# Mutating a minibinder against a bacterial deaminase-reductase domain protein

The target is a bacterial bifunctional deaminase-reductase C-terminal domain-containing protein from Actinomycetota.

Target sequence: MNRVTYYTACSLDGFLATEDDSLDWLFRQRIDEDGPMNHGAFMAGVGALVMGATTYGWVVDHGERTGEPWAYTVPTWVVTHRQFPPTENDVRFVSGSVDSWWSDVTASAGDREIWVVGGGDLAGQIADAGQLDRMLVQYAPVTLGAGRPLLPRLQDFALVDVVRNQDFVCAEYSVVR

Starting binder: GPPPDVEIELLRKRGRIRVRIVNPDLSSEAEDFIKRMIFMYFILGMKAETAARLLVAYFDEHGVKYRLTVYN

Here is the predicted structure of the unmutated complex.
């Protein structure tokens, strides 16, 4: 069975971005990239990525503007009805309910972890389908007051671990079903 | 001399980058590039040194003045 993890960062008050998709508030922050719950250690065990159209669009735009190659060698599932340019990367497009495509995602991941990249509504849909196992969240030391919510659902969690990285609170929460 | 448009700090040993926009009149295109680089670094796990290299390359190409400080 694959472990399904929503791994992301947010403001102290639970927003992924401002209403206009700004992440400027993160630029001011200090974080040790090799610190606790770091991305590299997490990514080493990942067999597939799942993301929404907005997230994927940002990655595509980044590659076009920089020439930087796609960083991921595992299947990337993009949940969207939008059309995107063809790519040589292992990117697979799906739409509709989570139940209609989830088995394809798990098959592609082998025995490895599935990383739900975001956004919060997609993570919520995966949780609604009973497929989300945990969140790993890096809480930045700043509040936004409004914006794109971390997880727009009423969902109970149990705290598994919490650790400091500079002024970030890094937390692992398991889903309570 | 005149202040830079952007300040960049790179701590190689710890793998940290910080970027501060100094010029409030920085173009919206440059601000958007920096915003997306934050996403790649913080969310998608791009290494700090790679982020710094790509920022510098972009700033050089687009005439954005920057100050880069590298700590080892």
């Amino acid at each position: 069975m694959n472990r399904v993890t929503y791994y992301t960062a947010c403001s102290l008050d639970g927003f992924l971005a401002t209403e206009d998709d700004s992440l400027d508030w993160l630029f001011r922050q200090r974080i040790d990239e090799d610190g606790p719950m770091n991305h590299g250690a997490f990514m080493a065990g990942v067999g597939a990525l799942v993301m929404g159209a907005t997230t994927y669009g940002w990655v595509v735009d980044h590659g076009e503007r920089t020439g930087e190659p796609w960083a991921y060698t595992v299947p990337t599932w993009v949940v969207t009805h939008r059309q995107f340019p063809p790519t040589e990367n292992d990117v697979r497009f799906v739409s509709g309910s989570v139940d209609s495509w989830w088995s394809d995602v798990t098959a592609s991941a082998g025995d490895r972890e599935i990383w739900v990249v975001g956004g919060g509504d997609l993570a919520g849909q995966i949780a609604d389908a009973g497929q989300l196992d945990r969140m790993l969240v890096q809480y930045a030391p700043v509040t936004l007051g409004a914006g794109r919510p971390l997880l727009p659902r009423l969902q109970d969690f149990a705290l598994v671990d919490v650790v400091r990285n500079q002024d970030f609170v890094c937390a692992e929460y398991s889903v309570v079903r | 001399g005149p202040p830079p448009d952007v300040e960049i700090e790179l701590l190689r040993k710890r793998g940290r980058i910080r970027v501060r926009i100094v010029n409030p009149d920085l173009s919206s295109e440059a601000e958007d590039f920096i915003k997306r680089m934050i996403f790649m670094y913080f969310i998608l796990g791009m290494k700090a040194e790679t982020a710094a290299r790509l920022l510098v390359a972009y700033f050089d190409e687009h005439g954005v003045k920057y100050r880069l400080t590298v700590y080892n």

All structures and binding effects here come from computed models of the complex, not from measurements.

## Candidate 1: R16H+L44I+K47Y

Binder R16, on strand 2, forms a salt bridge with target D32 but lies near positively charged R30. In the binder's first helix, L44 packs against target W115 and makes a backbone hydrogen bond to Y72, while binder loop residue K47 grazes target E33 and D34. What happens when all three change?

Prediction: Binding is predicted to weaken greatly, so the starting design remains the incumbent. No reliable pose emerges, and the loss cannot be assigned to one mutation.

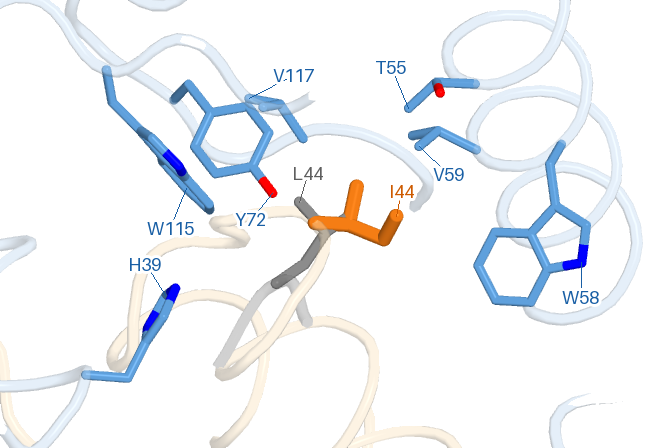
L44I, with the old side chain gray, the new one orange, and target residues including Y72 and W115 blue. These views use one predicted model apiece and draw its polar contacts as dashes; a bond that most other predictions lack is treated as absent in the text.

## Candidate 2: L44M+T50Y

Binder L44 rests against target W115, and T50, in binder helix 2, only brushes target E68. How do methionine and tyrosine fare?

Prediction: The pair is expected to hurt and is dropped. The binder's placement is uncertain. Two losses involving position 44 suggest that leucine's shape matters, although neither isolates it.

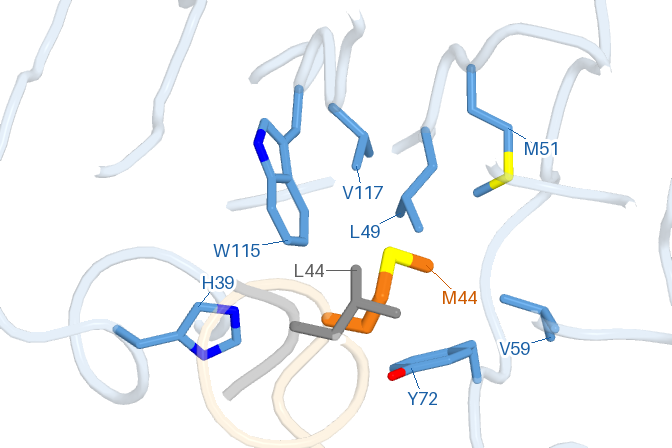
L44M among target V59, Y72, W115 and V117.

## Candidate 3: R16I+I17L

Besides pairing with target D32 near R30, binder R16 touches target I31 and hydrogen-bonds to Q166. Its neighbor I17 hardly reaches target Q29. What follows from trading the charge for a hydrocarbon and reshaping that neighbor?

Prediction: Predicted affinity is higher, and both mutations enter the incumbent. Binder I16 packs against target R30, I31, D32 and Q166, while L17 remains marginal. Relief of repulsion from R30 plausibly outweighs the lost salt bridge, though I17L may contribute.

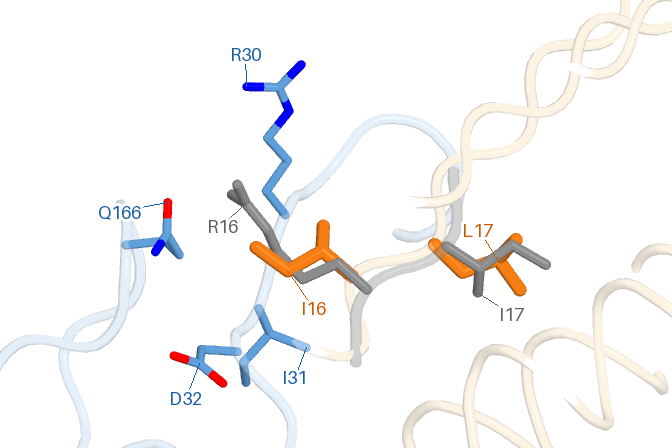
R16I+I17L with target R30, I31, D32 and Q166.

## Candidate 4: K35D+R36E+Y58W

In binder helix 1, K35 lightly touches target D21, L23, F27 and W58. Binder R36 lies against target W58 and forms a salt bridge with D61, close to R65. Binder Y58, in helix 2, skims that same arginine. What do two charge reversals and a larger ring do?

Prediction: They are computed to be strongly unfavorable, and the incumbent stays. Without a dependable pose, repulsion from the target's acidic residues is only a possible explanation.

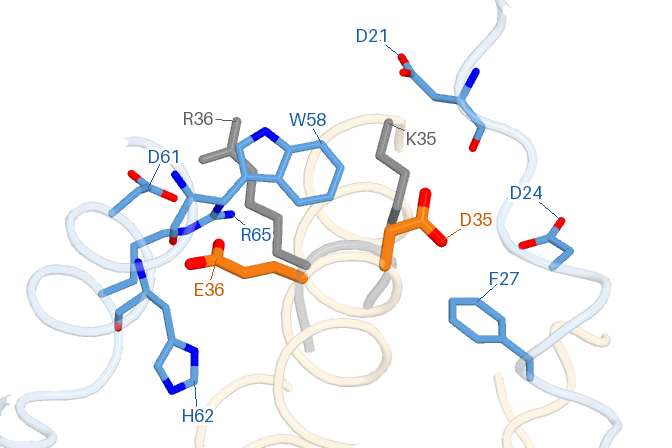
K35D+R36E laid onto the incumbent's pose, near target D21, D24, D61 and R65.

## Candidate 5: E29D

Binder E29, in helix 1, makes only glancing contact with target R65. Does a shorter acid matter?

Prediction: Predicted affinity is about the same, so E29 stays. Aspartate gains a salt bridge and a backbone hydrogen bond to target R65, contacts that bring no evident benefit.

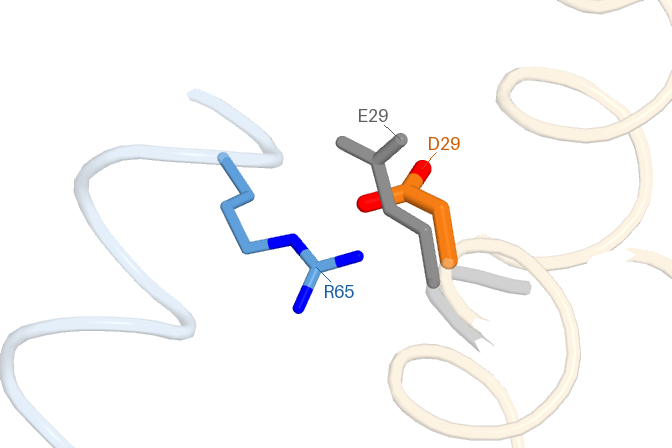
E29D beside target R65.

## Candidate 6: L17T+F33W

Binder L17 grazes target Q29, while F33 in binder helix 1 sits against target R65 and T66. How does a polar strand residue combine with a bulkier aromatic?

Prediction: The combination is predicted to destabilize the complex severely and is discarded. No trustworthy pose shows why. Tryptophan may crowd the target helix, or threonine may disturb the binder's own packing.

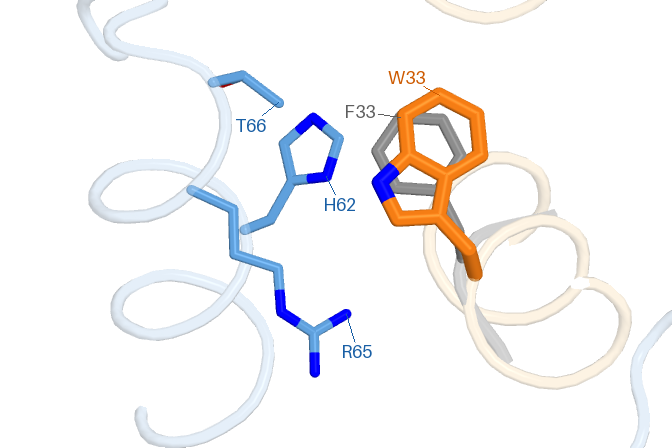
F33W near target H62, R65 and T66.

## Candidate 7: K35D+R36E

Binder K35 lies near target D21, and binder R36 pairs with target D61. What do the reversals do without Y58W?

Prediction: Predicted affinity is again far lower, leaving the incumbent in place. The loss therefore does not require Y58W. The pose is unresolved, but an acid at binder position 35 could be repelled by target D21 and D24.

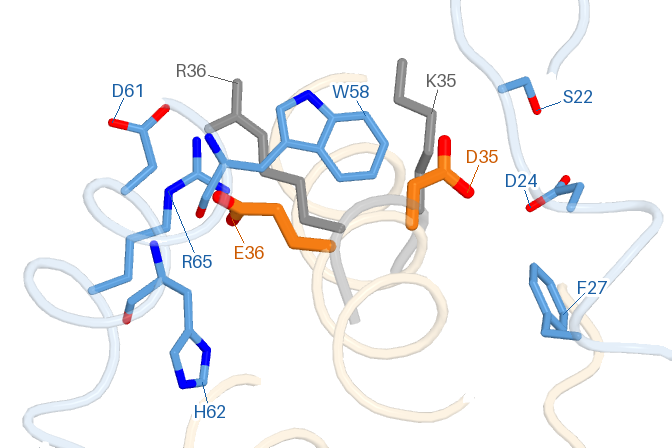
K35D+R36E with target D24, W58, D61 and R65.

## Candidate 8: I16V+K35N+E49R

Binder I16 contacts target R30, I31, D32 and Q166. Binder K35 makes only light contacts, and E49 in helix 2 has no consistent partner. What comes of two shorter side chains and a charge reversal?

Prediction: Together they are predicted to strengthen binding greatly, and all three are carried forward. Binder N35 hydrogen-bonds to the backbone of target D21 and L23 and nestles against S22 and L23. Binder V16 retains only target R30, and R49 still lacks a partner.

Elsewhere, binder L17 and Y41 gain contact with target F27 as I21 loses it, and binder R14 loses its backbone bond to target E33. Asparagine's short, neutral amide seems well suited to the target loop's backbone, but its contribution is not isolated.

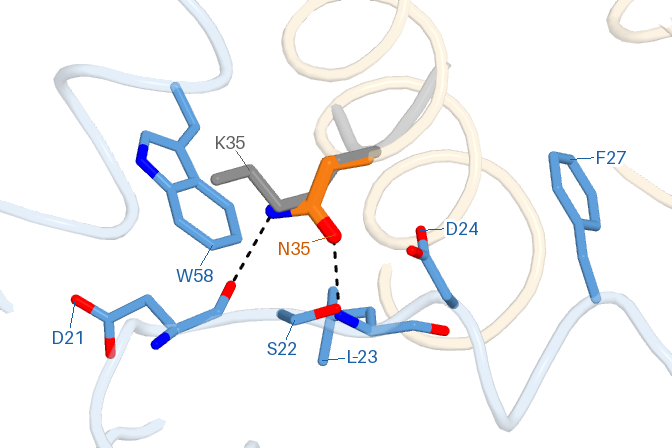
K35N beside target D21, S22, L23 and D24.

## Candidate 9: I21L

Binder I21, on strand 2, scarcely meets target D24. Does moving its branch point change anything?

Prediction: The swap is computed to be neutral, and I21 is retained. Leucine is just as peripheral, which probably explains the indifference.

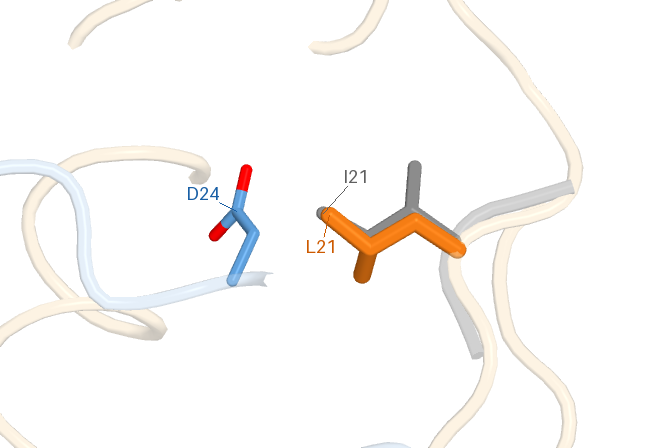
I21L near target D24.

## Candidate 10: I38A

Binder I38, in helix 1, packs against target L23, D24, L26 and F27. What happens when it shrinks to a methyl group?

Prediction: This mutation is expected to help, and it joins the incumbent. Alanine keeps contact with target L23 and F27. Binder N35 exchanges its bond to the target backbone at D21 for one at D24, and binder R14 regains its backbone bond to target E33. The smaller residue may let the helix settle better, even though binder E31 now approaches the like-charged target D24.

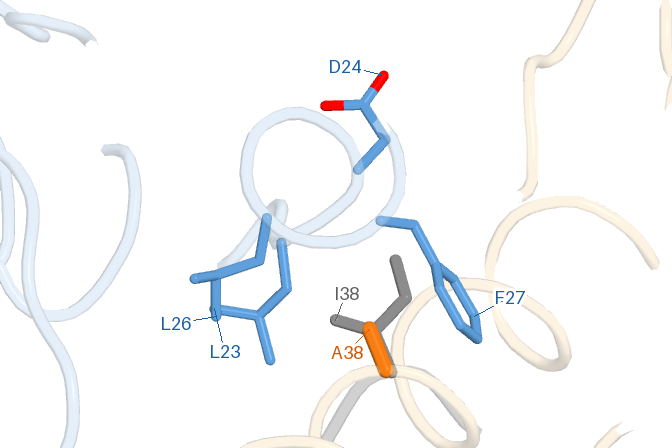
I38A with target L23, D24, L26 and F27.

## Candidate 11: V16I+R49E+Y58W

Binder V16 touches target R30, binder R49 has no steady partner, and binder Y58 brushes target R65. What is the effect of two reversions plus tryptophan?

Prediction: Little change in binding is expected, so the incumbent stands. Binder I16 adds contact with target Q166, while the other two stay peripheral. This points indirectly to K35N as the main contributor in candidate 8.

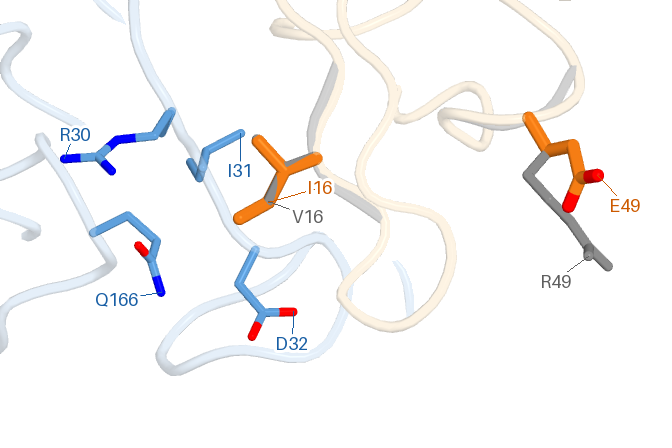
V16I+R49E, with target R30, I31, D32 and Q166.

## Candidate 12: R14K+N35Q

Binder loop residue R14 forms a salt bridge with target D32 and a backbone bond with E33. Binder N35 hydrogen-bonds to target S22, L23 and D24. How do their close chemical relatives compare?

Prediction: Predicted affinity holds roughly level, and neither mutation is kept. Binder K14 preserves the backbone bond without the salt bridge, and binder K47 gains a salt bridge to target D34. Glutamine bonds to the same loop residues, suggesting that either amide serves.

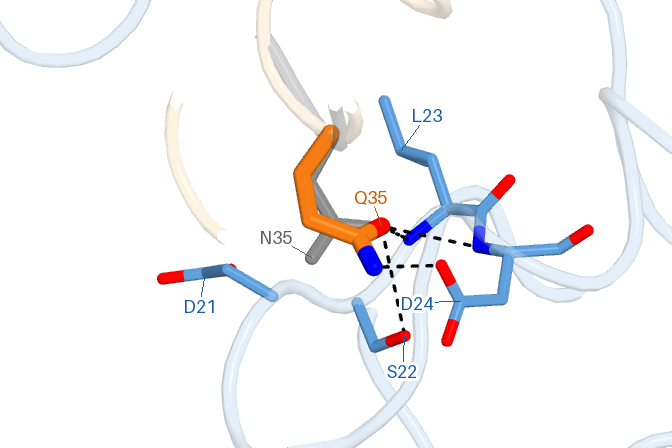
N35Q beside target D21, S22, L23 and D24.

## Candidate 13: E31R+R36E

In binder helix 1, E31 sits near target D24, and R36 now rests against target W58. What if their charges are exchanged?

Prediction: The exchange is computed to make little difference and is not adopted. Binder R31 hardly reaches target D24. Binder E36 hydrogen-bonds to target H62 and pairs with R65, but binder E29 and D32 lose their bonds to that arginine, perhaps cancelling the gain. Tolerance of E36 casts suspicion on K35D in the earlier losses, although the background differs.

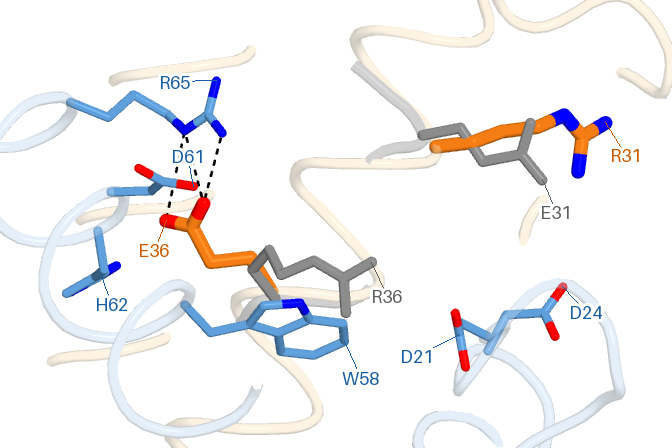
E31R+R36E with target D24, W58, H62 and R65.

## Candidate 14: R14K+R36L+M37Q

Binder R14 engages target D32 and E33, binder R36 touches target W58, and binder M37 lies against target F27 and H62. How does rearranging polarity along helix 1 fare, with lysine in the loop?

Prediction: Binding is predicted to be essentially unchanged, and the incumbent remains. Binder L36 spreads over target W58, D61, H62 and R65, glutamine hydrogen-bonds to H62, and lysine keeps the backbone bond. Losing the binder's D32 salt bridge to target R65 and its M40 contact with target V59 may offset these gains.

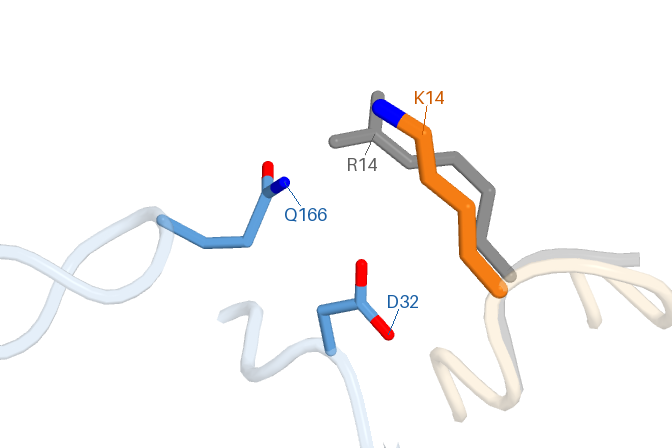
R14K near target D32 and Q166.

## Candidate 15: R14F+M37L

Binder R14 pairs with target D32, and binder M37 spans target F27 and H62. What do phenylalanine and leucine do here?

Prediction: They are expected to neither help nor hurt appreciably, and are not retained. Binder F14 lies against target D32 and keeps the backbone bond to E33, which apparently tolerates varied side chains. Binder L37 touches only target F27.

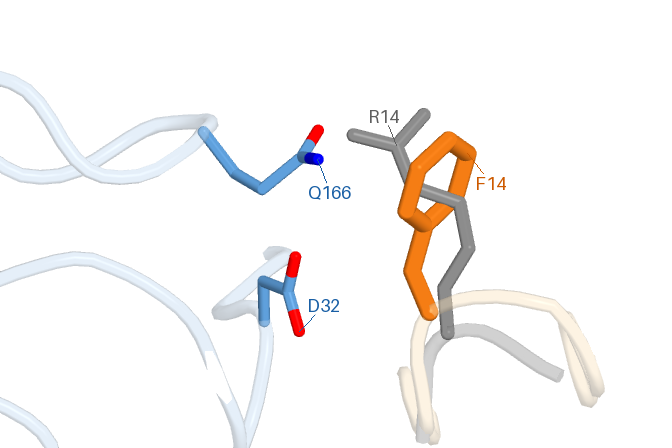
R14F near target D32 and Q166.

## What the predictions favor

The best design is candidate 10, carrying R16V+I17L+K35N+I38A+E49R relative to the start. Its predicted affinity is far higher, and its interface is modelled with confidence.

Final binder: GPPPDVEIELLRKRGVLRVRIVNPDLSSEAEDFINRMAFMYFILGMKARTAARLLVAYFDEHGVKYRLTVYN

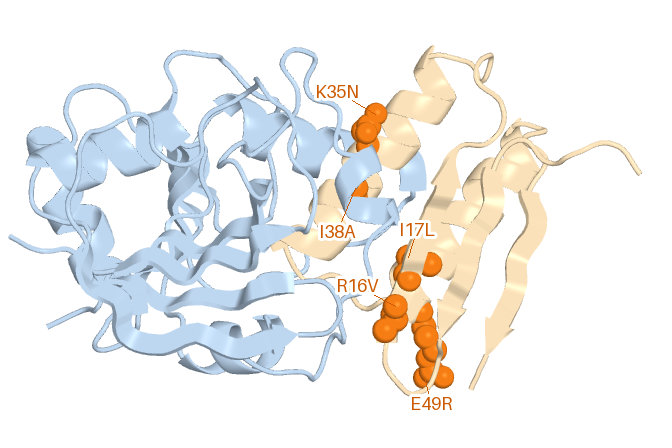
The final complex, with the target pale blue, the binder pale orange, and side chains that differ from the start as orange spheres.

Binder helix 1 carries most of the modelled interface. Its I34, M37, A38, Y41 and F42 surround target F27, while its F39 and M40 meet the target helix around W58 and V59. Binder strand 2 and the preceding loop add backbone bonds to target F27 and E33.

On the binder, the predictions favor a neutral amide at 35, alanine over isoleucine at 38, and probably valine or isoleucine at 16. Positions 14, 21, 29, 31, 36 and 37 accept some variation without predicted gain, even when new salt bridges form. The predictions argue for keeping F33 and L44 and avoiding an acid at 35, though each of these cautions rests on combined mutations.